# Comparing antibody swaps against AcpK

The target is AcpK, a polyketide biosynthesis acyl carrier protein from Actinomycetes: MNEAEIFALIRAQLIEIVPEAADVEITLDHSMRDLGANSIDRMDVVITVQDELGIKVPNAELTRANDLRSLVELFSAHASAHA

The starting antibody Fv: VH: QVQLVQSGAEVKKPGASVKVSCKASGYTFTKYFINWVRQATGQGLEWMGWISPLIGVTGYAQKFQGRVTMTRNTSISTAYMELSSLRSEDTAVYYCARDGKRGLSESLPYWGQGTTVTVSS VL: QSVLTQPPSVSAAPGQKVTISCSGSSSNIGIGLVSWYQQLPGTAPKLLIYDNNERPSGIPDRFSGSKSGTSATLGITGLQTGDEADYYCGTDEYSPTDDVVFGGGTKLTVL

The predicted pose of the binder on its target:
């Protein structure tokens, strides 16, 4: 799964959890916080995307991702290493 | 330079409402949460809630559900906190604070100067 | 009652070292990152430590943070009279009620 596909997955999951996020054009420069995700919401997105990709990312790396760009890059790196 | 400037002190009677403003500058207002935190005299910090200025979604602390409303006006980079049905226990300094934009975790690197709200009969 | 437990006060002489503890649970400190705030009398809180052990620009390295399990510790070495303040820990709460939780605060007296 390439970075564009990973971004689309994250976007879809965010909108599922926070429907109001569909009211704006979501970009890689946004964060899950920008889009109204509370602490449980952010954890749910991360767990769901890891499950979809068949990967596990260390929590220390996840907690330091600042925006959707860094999150997509992080997931992409781990997904590539798994293959 | 990031700056949060709050509205001035308020004196209110029990049962009234107060609306505190927080004007942001020095950064892109819609890219960071605004949190509201209060502190009664001689007491600790008490988180009240946050607002996403981008889409207006809020999360309120359980203690304030039903009495607090957080809003924003993105055209003037200003967040608002309104607390209704005021009681003497609501006498406190009210702070706005901007988050640090960490993925899964919260830090509050920038704080307003505080707004004193006094509730007395 | 604060969600995070801190000692109400600590004291030490100038030049000495202190630690301030912050005890939480698996739903907050256990999975979240801890921040520490310094509040000098009459002022707004100031971020002192973030991400458990990182210092913002301008915070001297005599301030340090650590986390182990569900507990966090702020360390201050080379104490100065200007360090006399209230200190708060804070972190995310992963529960349906509140997103951010603070400790009750610790008053540091420099004698």
């Amino acid at each position: 799964m390439n970075e564009a596909e990973i971004f689309a997955l994250i976007r879809a999951q965010l909108i599922e959890i926070v429907p109001e996020a569909a009211d704006v054009e979501i970009t890689l420069d946004h964060s899950m916080r920008d889009l109204g995700a509370n602490s449980i919401d952010r954890m749910d997105v991360v767990i769901t995307v890891q499950d979809e990709l068949g990967i596990k990312v260390p929590n220390a790396e996840l907690t330091r991702a600042n925006d959707l760009r860094s999150l997509v890059e992080l997931f992409s790196a781990h997904a590539s290493a798994h293959a | 330079q990031v700056q949060l400037v709050q509205s001035g002190a308020e004196v209110k009677k029990p049962g009234a409402s107060v609306k505190v403003s927080c004007k942001a500058s020095g950064y892109t207002f819609t890219k960071y949460f605004i949190n509201w935190v209060r502190q009664a005299t001689g007491q600790g910090l008490e988180w009240m809630g946050w607002i996403s200025p981008l889409i207006g979604v809020t999360g309120y602390a359980q203690k304030f559900q039903g009495r607090v409303t957080m809003t924003r006006n993105t055209s003037i980079s200003t967040a608002y906190m309104e607390l209704s049905s005021l009681r003497s226990e609501d006498t406190a300094v009210y702070y706005c604070a901007r988050d640090g934009k960490r993925g899964l975790s919260e830090s509050l690197p920038y704080w307003g100067q505080g707004t004193t709200v006094t509730v007395s009969s | 009652q604060s969600v995070l437990t801190q000692p109400p006060s600590v004291s030490a002489a100038p030049g000495q070292k202190v630690t301030i503890s912050c005890s939480g649970s698996s739903s907050n400190i256990g999975i979240g990152l801890v921040s520490w705030y310094q509040q000098l009398p009459g002022t707004a809180p100031k971020l002192l430590i973030y991400d458990n052990n990182e210092r913002p620009s301008g915070i001297p390295d005599r301030f340090s943070g650590s986390k182990s399990g569900t507990s966090a510790t702020l360390g201050i070495t080379g104490l100065q009279t200007g360090d006399e303040a209230d200190y708060y820990c804070g972190t995310d709460e992963y529960s349906p009620t509140d997103d951010v939780v603070f400790g009750g605060g610790t008053k540091l007296t420099v004698l």

Numbering is sequential along each chain. Antibody residues carry VH or VL; the rest are AcpK's. The site combines acidic D29 and D34, basic R33 and R42, and hydrophobic V24 and L35.

Nothing here is measured: every structure and outcome is predicted. Each variant faces the baseline, the best design so far.

## VH S52M + VH K101H

Problem: True or false: this pair favors predicted binding.

Solution: False; it disfavors it. In the baseline, VH S52 hydrogen-bonds to D34's backbone and VH K101 salt-bridges D34. The variant has no reliable pose, leaving the cause unclear.

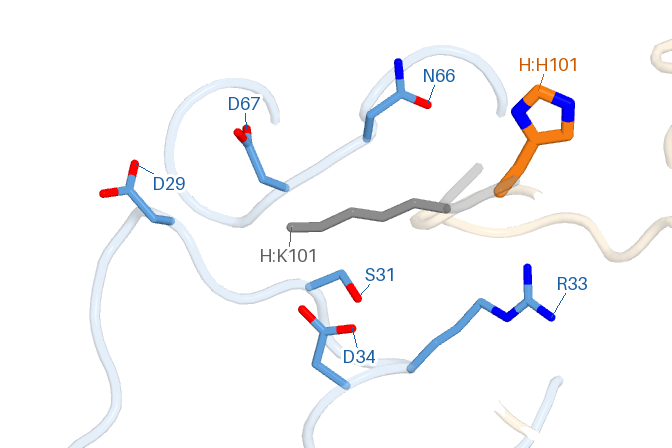
VH K101H near D29 and D34, with the old side chain gray, the new orange and target residues blue. Dashes in these pictures mark polar contacts in a single prediction; the description keeps to bonds found in a majority of the models.

## VH F33K + VH S52G

Problem: Are these swaps beneficial?

Solution: No, they are predicted to be detrimental. The new pose is uncertain, but lysine may repel R33, which VH F33 rests against, and glycine lacks serine's hydroxyl for bonding to D34.

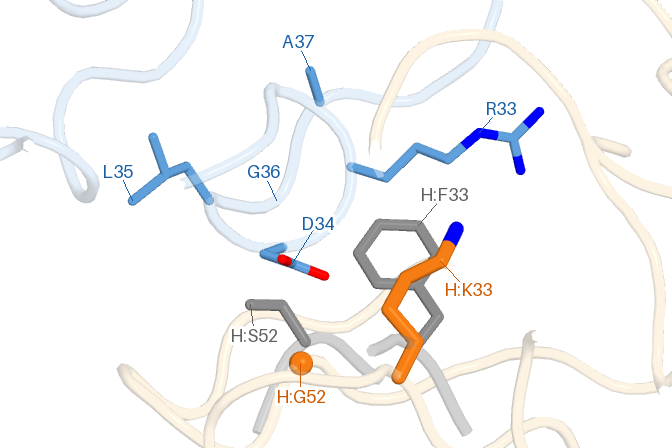
VH F33K + VH S52G near R33, D34 and G36.

## VL D99R

Problem: Can this variant out-bind the baseline?

Solution: No, it is expected to fall short. VL D99 lies against N38 and hydrogen-bonds to S39's backbone. Arginine probably cannot replace that short acceptor, though no dependable structure confirms this.

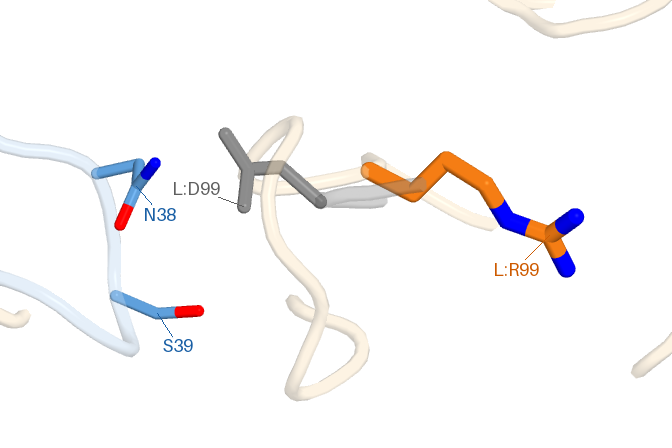
VL D99R beside N38 and S39.

## VH K101E

Problem: Is this binder stronger or weaker?

Solution: Neither; it is predicted to be about level. Lysine's contacts with D29, S31 and D34 disappear, and glutamate only grazes N66, so that salt bridge looks dispensable.

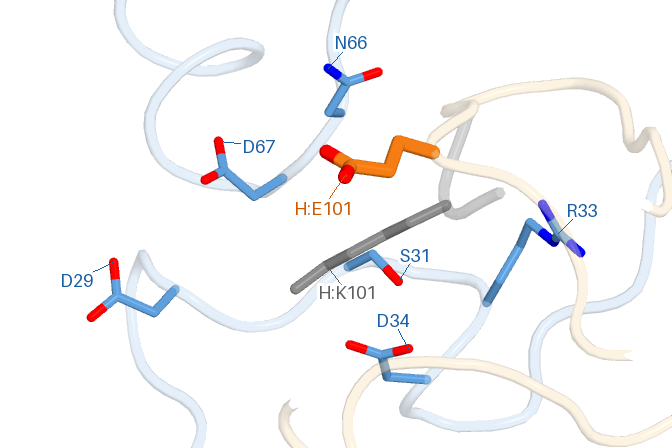
VH K101E near D29, D34 and N66.

## VH K31R + VL D92Q

Problem: Should I worry about these wrecking binding?

Solution: No, predicted binding is about unchanged, and the baseline stays. VH position 31 remains peripheral, while glutamine forfeits salt bridges to R33 and R42. New VL contacts with N38 and S39 may compensate.

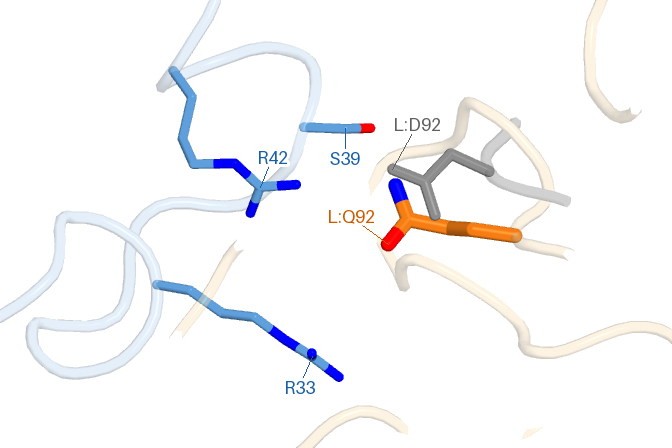
VL D92Q beside R33, S39 and R42.

## VH I55V + VH K101P

Problem: True or false: this pair favors predicted binding.

Solution: True, and both swaps join the baseline. The smaller valine keeps isoleucine's hydrophobic contacts with V24 and L35, while proline gives up lysine's bonds to D29 and D34. These contacts don't explain the gain, and neither swap can be credited alone.

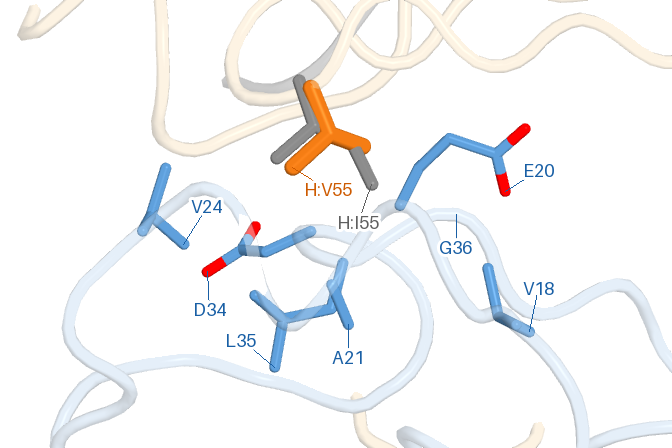
VH I55V near E20, V24 and L35.

## VH T30K + VL L33K

Problem: Do these lysines benefit engagement?

Solution: No, predicted binding is far worse. In the baseline, VH T30 skims D34 and VL L33 sits against T63. Replacing that leucine with a charge may be costly, but the variant cannot be placed reliably.

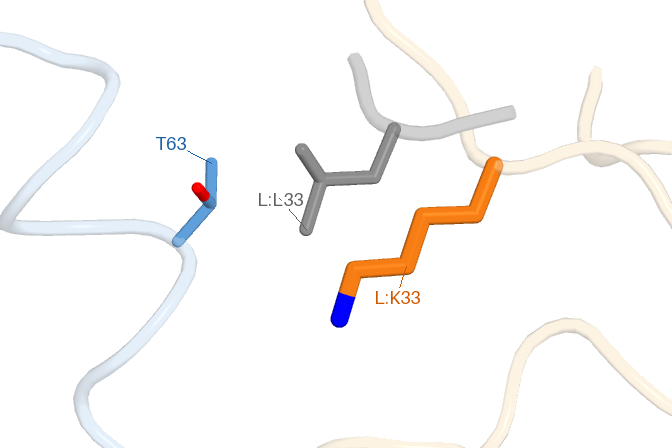
VL L33K beside T63.

## VH K31N

Problem: Can this variant out-bind the baseline?

Solution: No, it is predicted to fall far short. In the current baseline, VH K31 salt-bridges D34 and hydrogen-bonds to D29's backbone, as VH K101 once did. Short, neutral asparagine probably cannot cover that role, although its pose is unresolved.

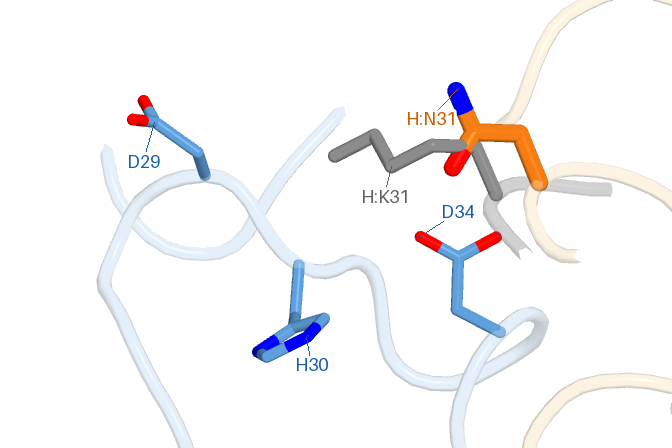
VH K31N near D29, H30 and D34.

## VH S52Y + VH L104D

Problem: Does this pair bind more strongly or more weakly?

Solution: Much more weakly, by prediction, with no trustworthy pose. Tyrosine may crowd the spot where serine bonds to D34, while aspartate may spoil leucine's packing against R42, L62 and T63.

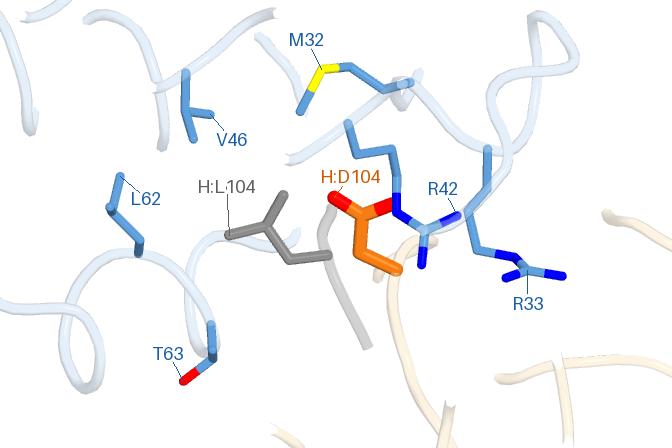
VH L104D, overlaid on the earlier pose, near R42, L62 and T63.

## VH F33T + VL I31L

Problem: Should I fear for binding here?

Solution: No, it is predicted to improve, and both swaps carry forward. Threonine keeps phenylalanine's contact with R33 but releases G36. Leucine brushes T63 as well as N59. Elsewhere, VH W50 gains A37 and VL L33 gains R64, suggesting the pair lets neighbors settle closer.

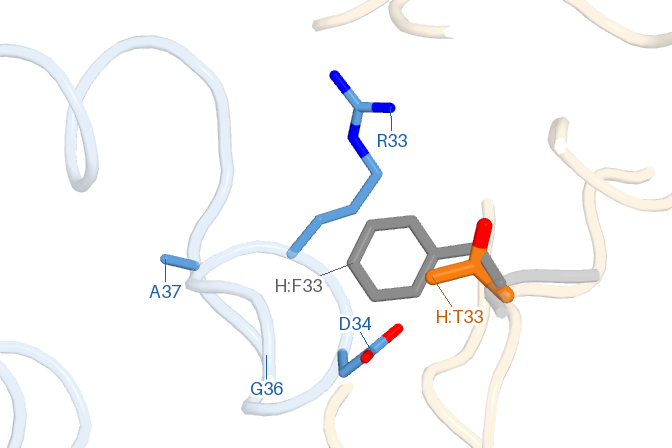
VH F33T near R33, G36 and A37.

## VH S52T + VL S95D

Problem: True or false: these swaps favor predicted binding.

Solution: False; they weaken it. Threonine leans on D34 and G36 but loses serine's hydrogen bond, while VL position 95 still only grazes I40. The lost bond is a plausible cause, though not isolated.

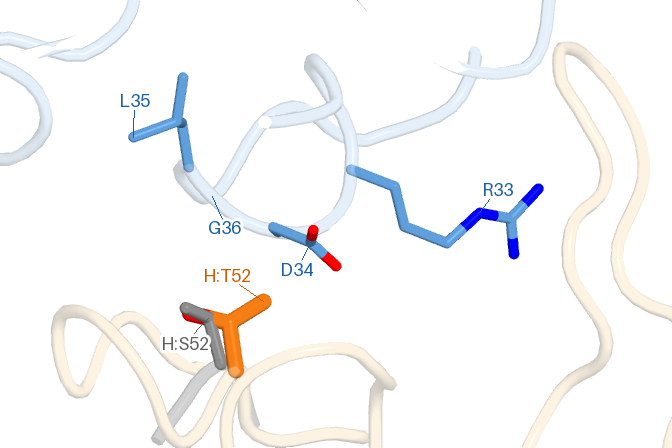
VH S52T beside D34 and G36.

## VH V57H + VH R102S

Problem: Can this pair be called beneficial?

Solution: No, it is modelled as detrimental. Histidine keeps valine's contacts and adds a hydrogen bond to E20, but serine drops arginine's bond to D29's backbone. Losing that long reach may outweigh the gain.

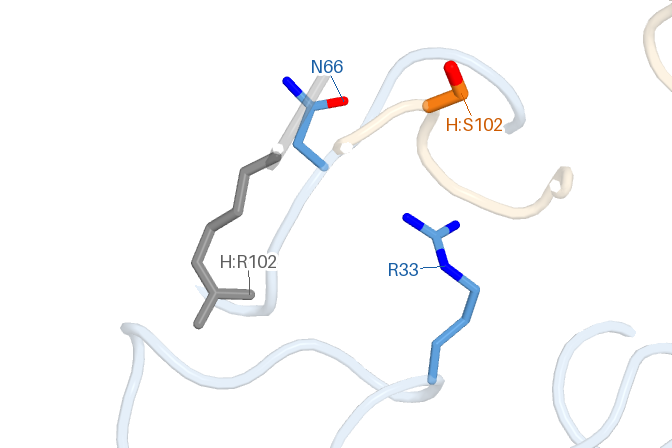
VH R102S near R33 and N66, with the old binder overlaid on the new pose.

## VH V55F

Problem: Can this variant beat the baseline?

Solution: No, its computed binding falls far short. Phenylalanine keeps V24 and L35 and trades E20 for H30 and D34, but VH W50 loses G36, A37 and N38. The bulky ring may pry that tryptophan away.

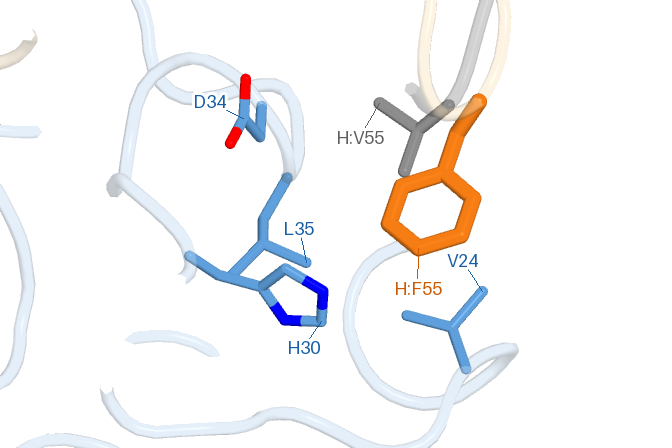
VH V55F near V24, H30 and L35, with the old binder overlaid on the new pose.

## VH E106T

Problem: Is this variant stronger or weaker?

Solution: Far stronger in prediction, and it becomes the baseline. Glutamate by now scarcely reaches R33, whereas threonine hydrogen-bonds to it. R33 also switches its salt bridge from VL D92 to VH D99, and VH R102 bonds to R64's backbone. A well-placed hydroxyl seems worth more than a poorly placed charge.

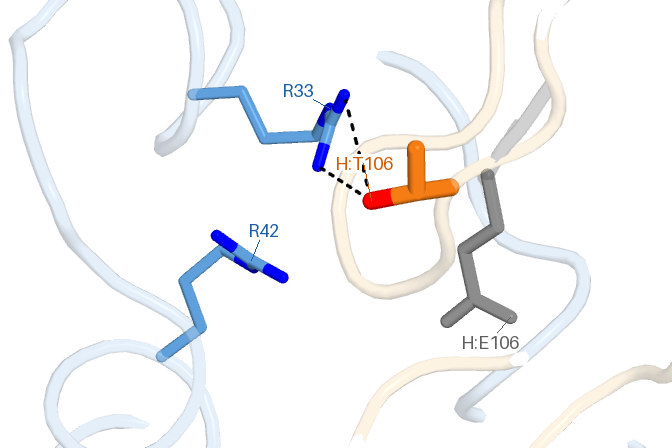
VH E106T near R33 and R42.

## VH L54Q + VL D99S

Problem: Should I worry about this pair?

Solution: Yes, binding is predicted to worsen. Glutamine hydrogen-bonds to H30 but sheds leucine's packing against H30 and D34. Serine loses aspartate's hydrogen bonds to S39. Either loss could be responsible.

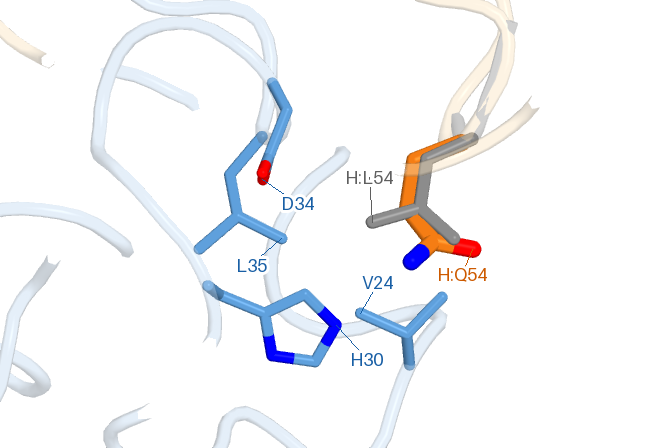
VH L54Q near V24, H30 and D34.

## VH R102K + VL D99I

Problem: True or false: these swaps favor predicted binding.

Solution: False; they sharply disfavor it. Lysine keeps the charge but loses VH R102's hydrogen bonds to R33, R64 and N66. Nonpolar isoleucine lets go of N38 and S39. Loosening both polar anchors probably explains the drop.

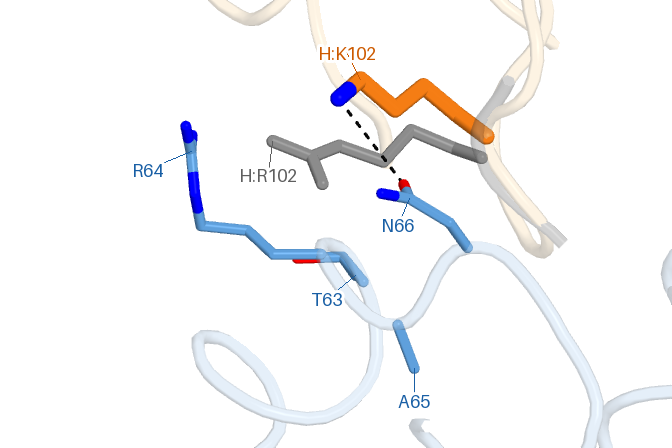
VH R102K near R64, A65 and N66.

## The resulting design

The best design carries VH F33T + VH I55V + VH K101P + VH E106T + VL I31L and is predicted to bind far better than the start.

Its sequence: VH: QVQLVQSGAEVKKPGASVKVSCKASGYTFTKYTINWVRQATGQGLEWMGWISPLVGVTGYAQKFQGRVTMTRNTSISTAYMELSSLRSEDTAVYYCARDGPRGLSTSLPYWGQGTTVTVSS VL: QSVLTQPPSVSAAPGQKVTISCSGSSSNIGLGLVSWYQQLPGTAPKLLIYDNNERPSGIPDRFSGSKSGTSATLGITGLQTGDEADYYCGTDEYSPTDDVVFGGGTKLTVL

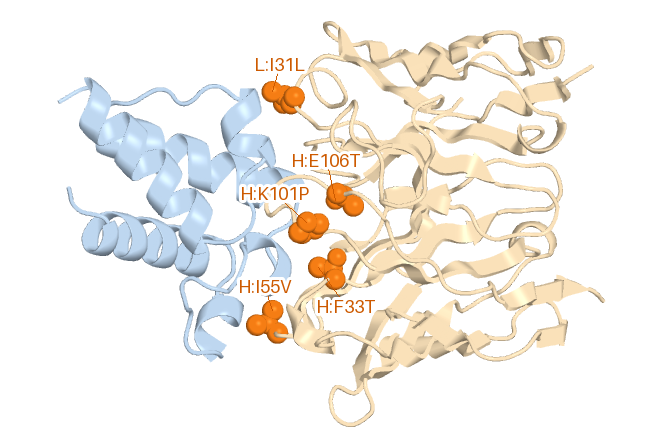
The final complex, with AcpK pale blue, the antibody pale orange and changed side chains as orange spheres.

## What AcpK wants from a binder

Around R33, the predictions favor threonine at VH 106, alongside VH T33 and acidic VH D99. Near D29 and D34, they favor a long, positive side chain at VH 31 and serine at VH 52; every replacement of that serine loses, though always with a second swap. VH 101 needs no charge.

They also favor compact hydrophobic residues at VH 54 and 55 against V24, with VH W50 covering G36 through N38 and VH L104 against M32 and V46. Aspartate at VL 99 holds S39, and arginine looks preferable at VH 102.

The predictions argue against a bulky ring at VH 55, asparagine at VH 31 and arginine at VL 99. Paired swaps add a more tentative warning against charges at VH 33, VH 104 and VL 33.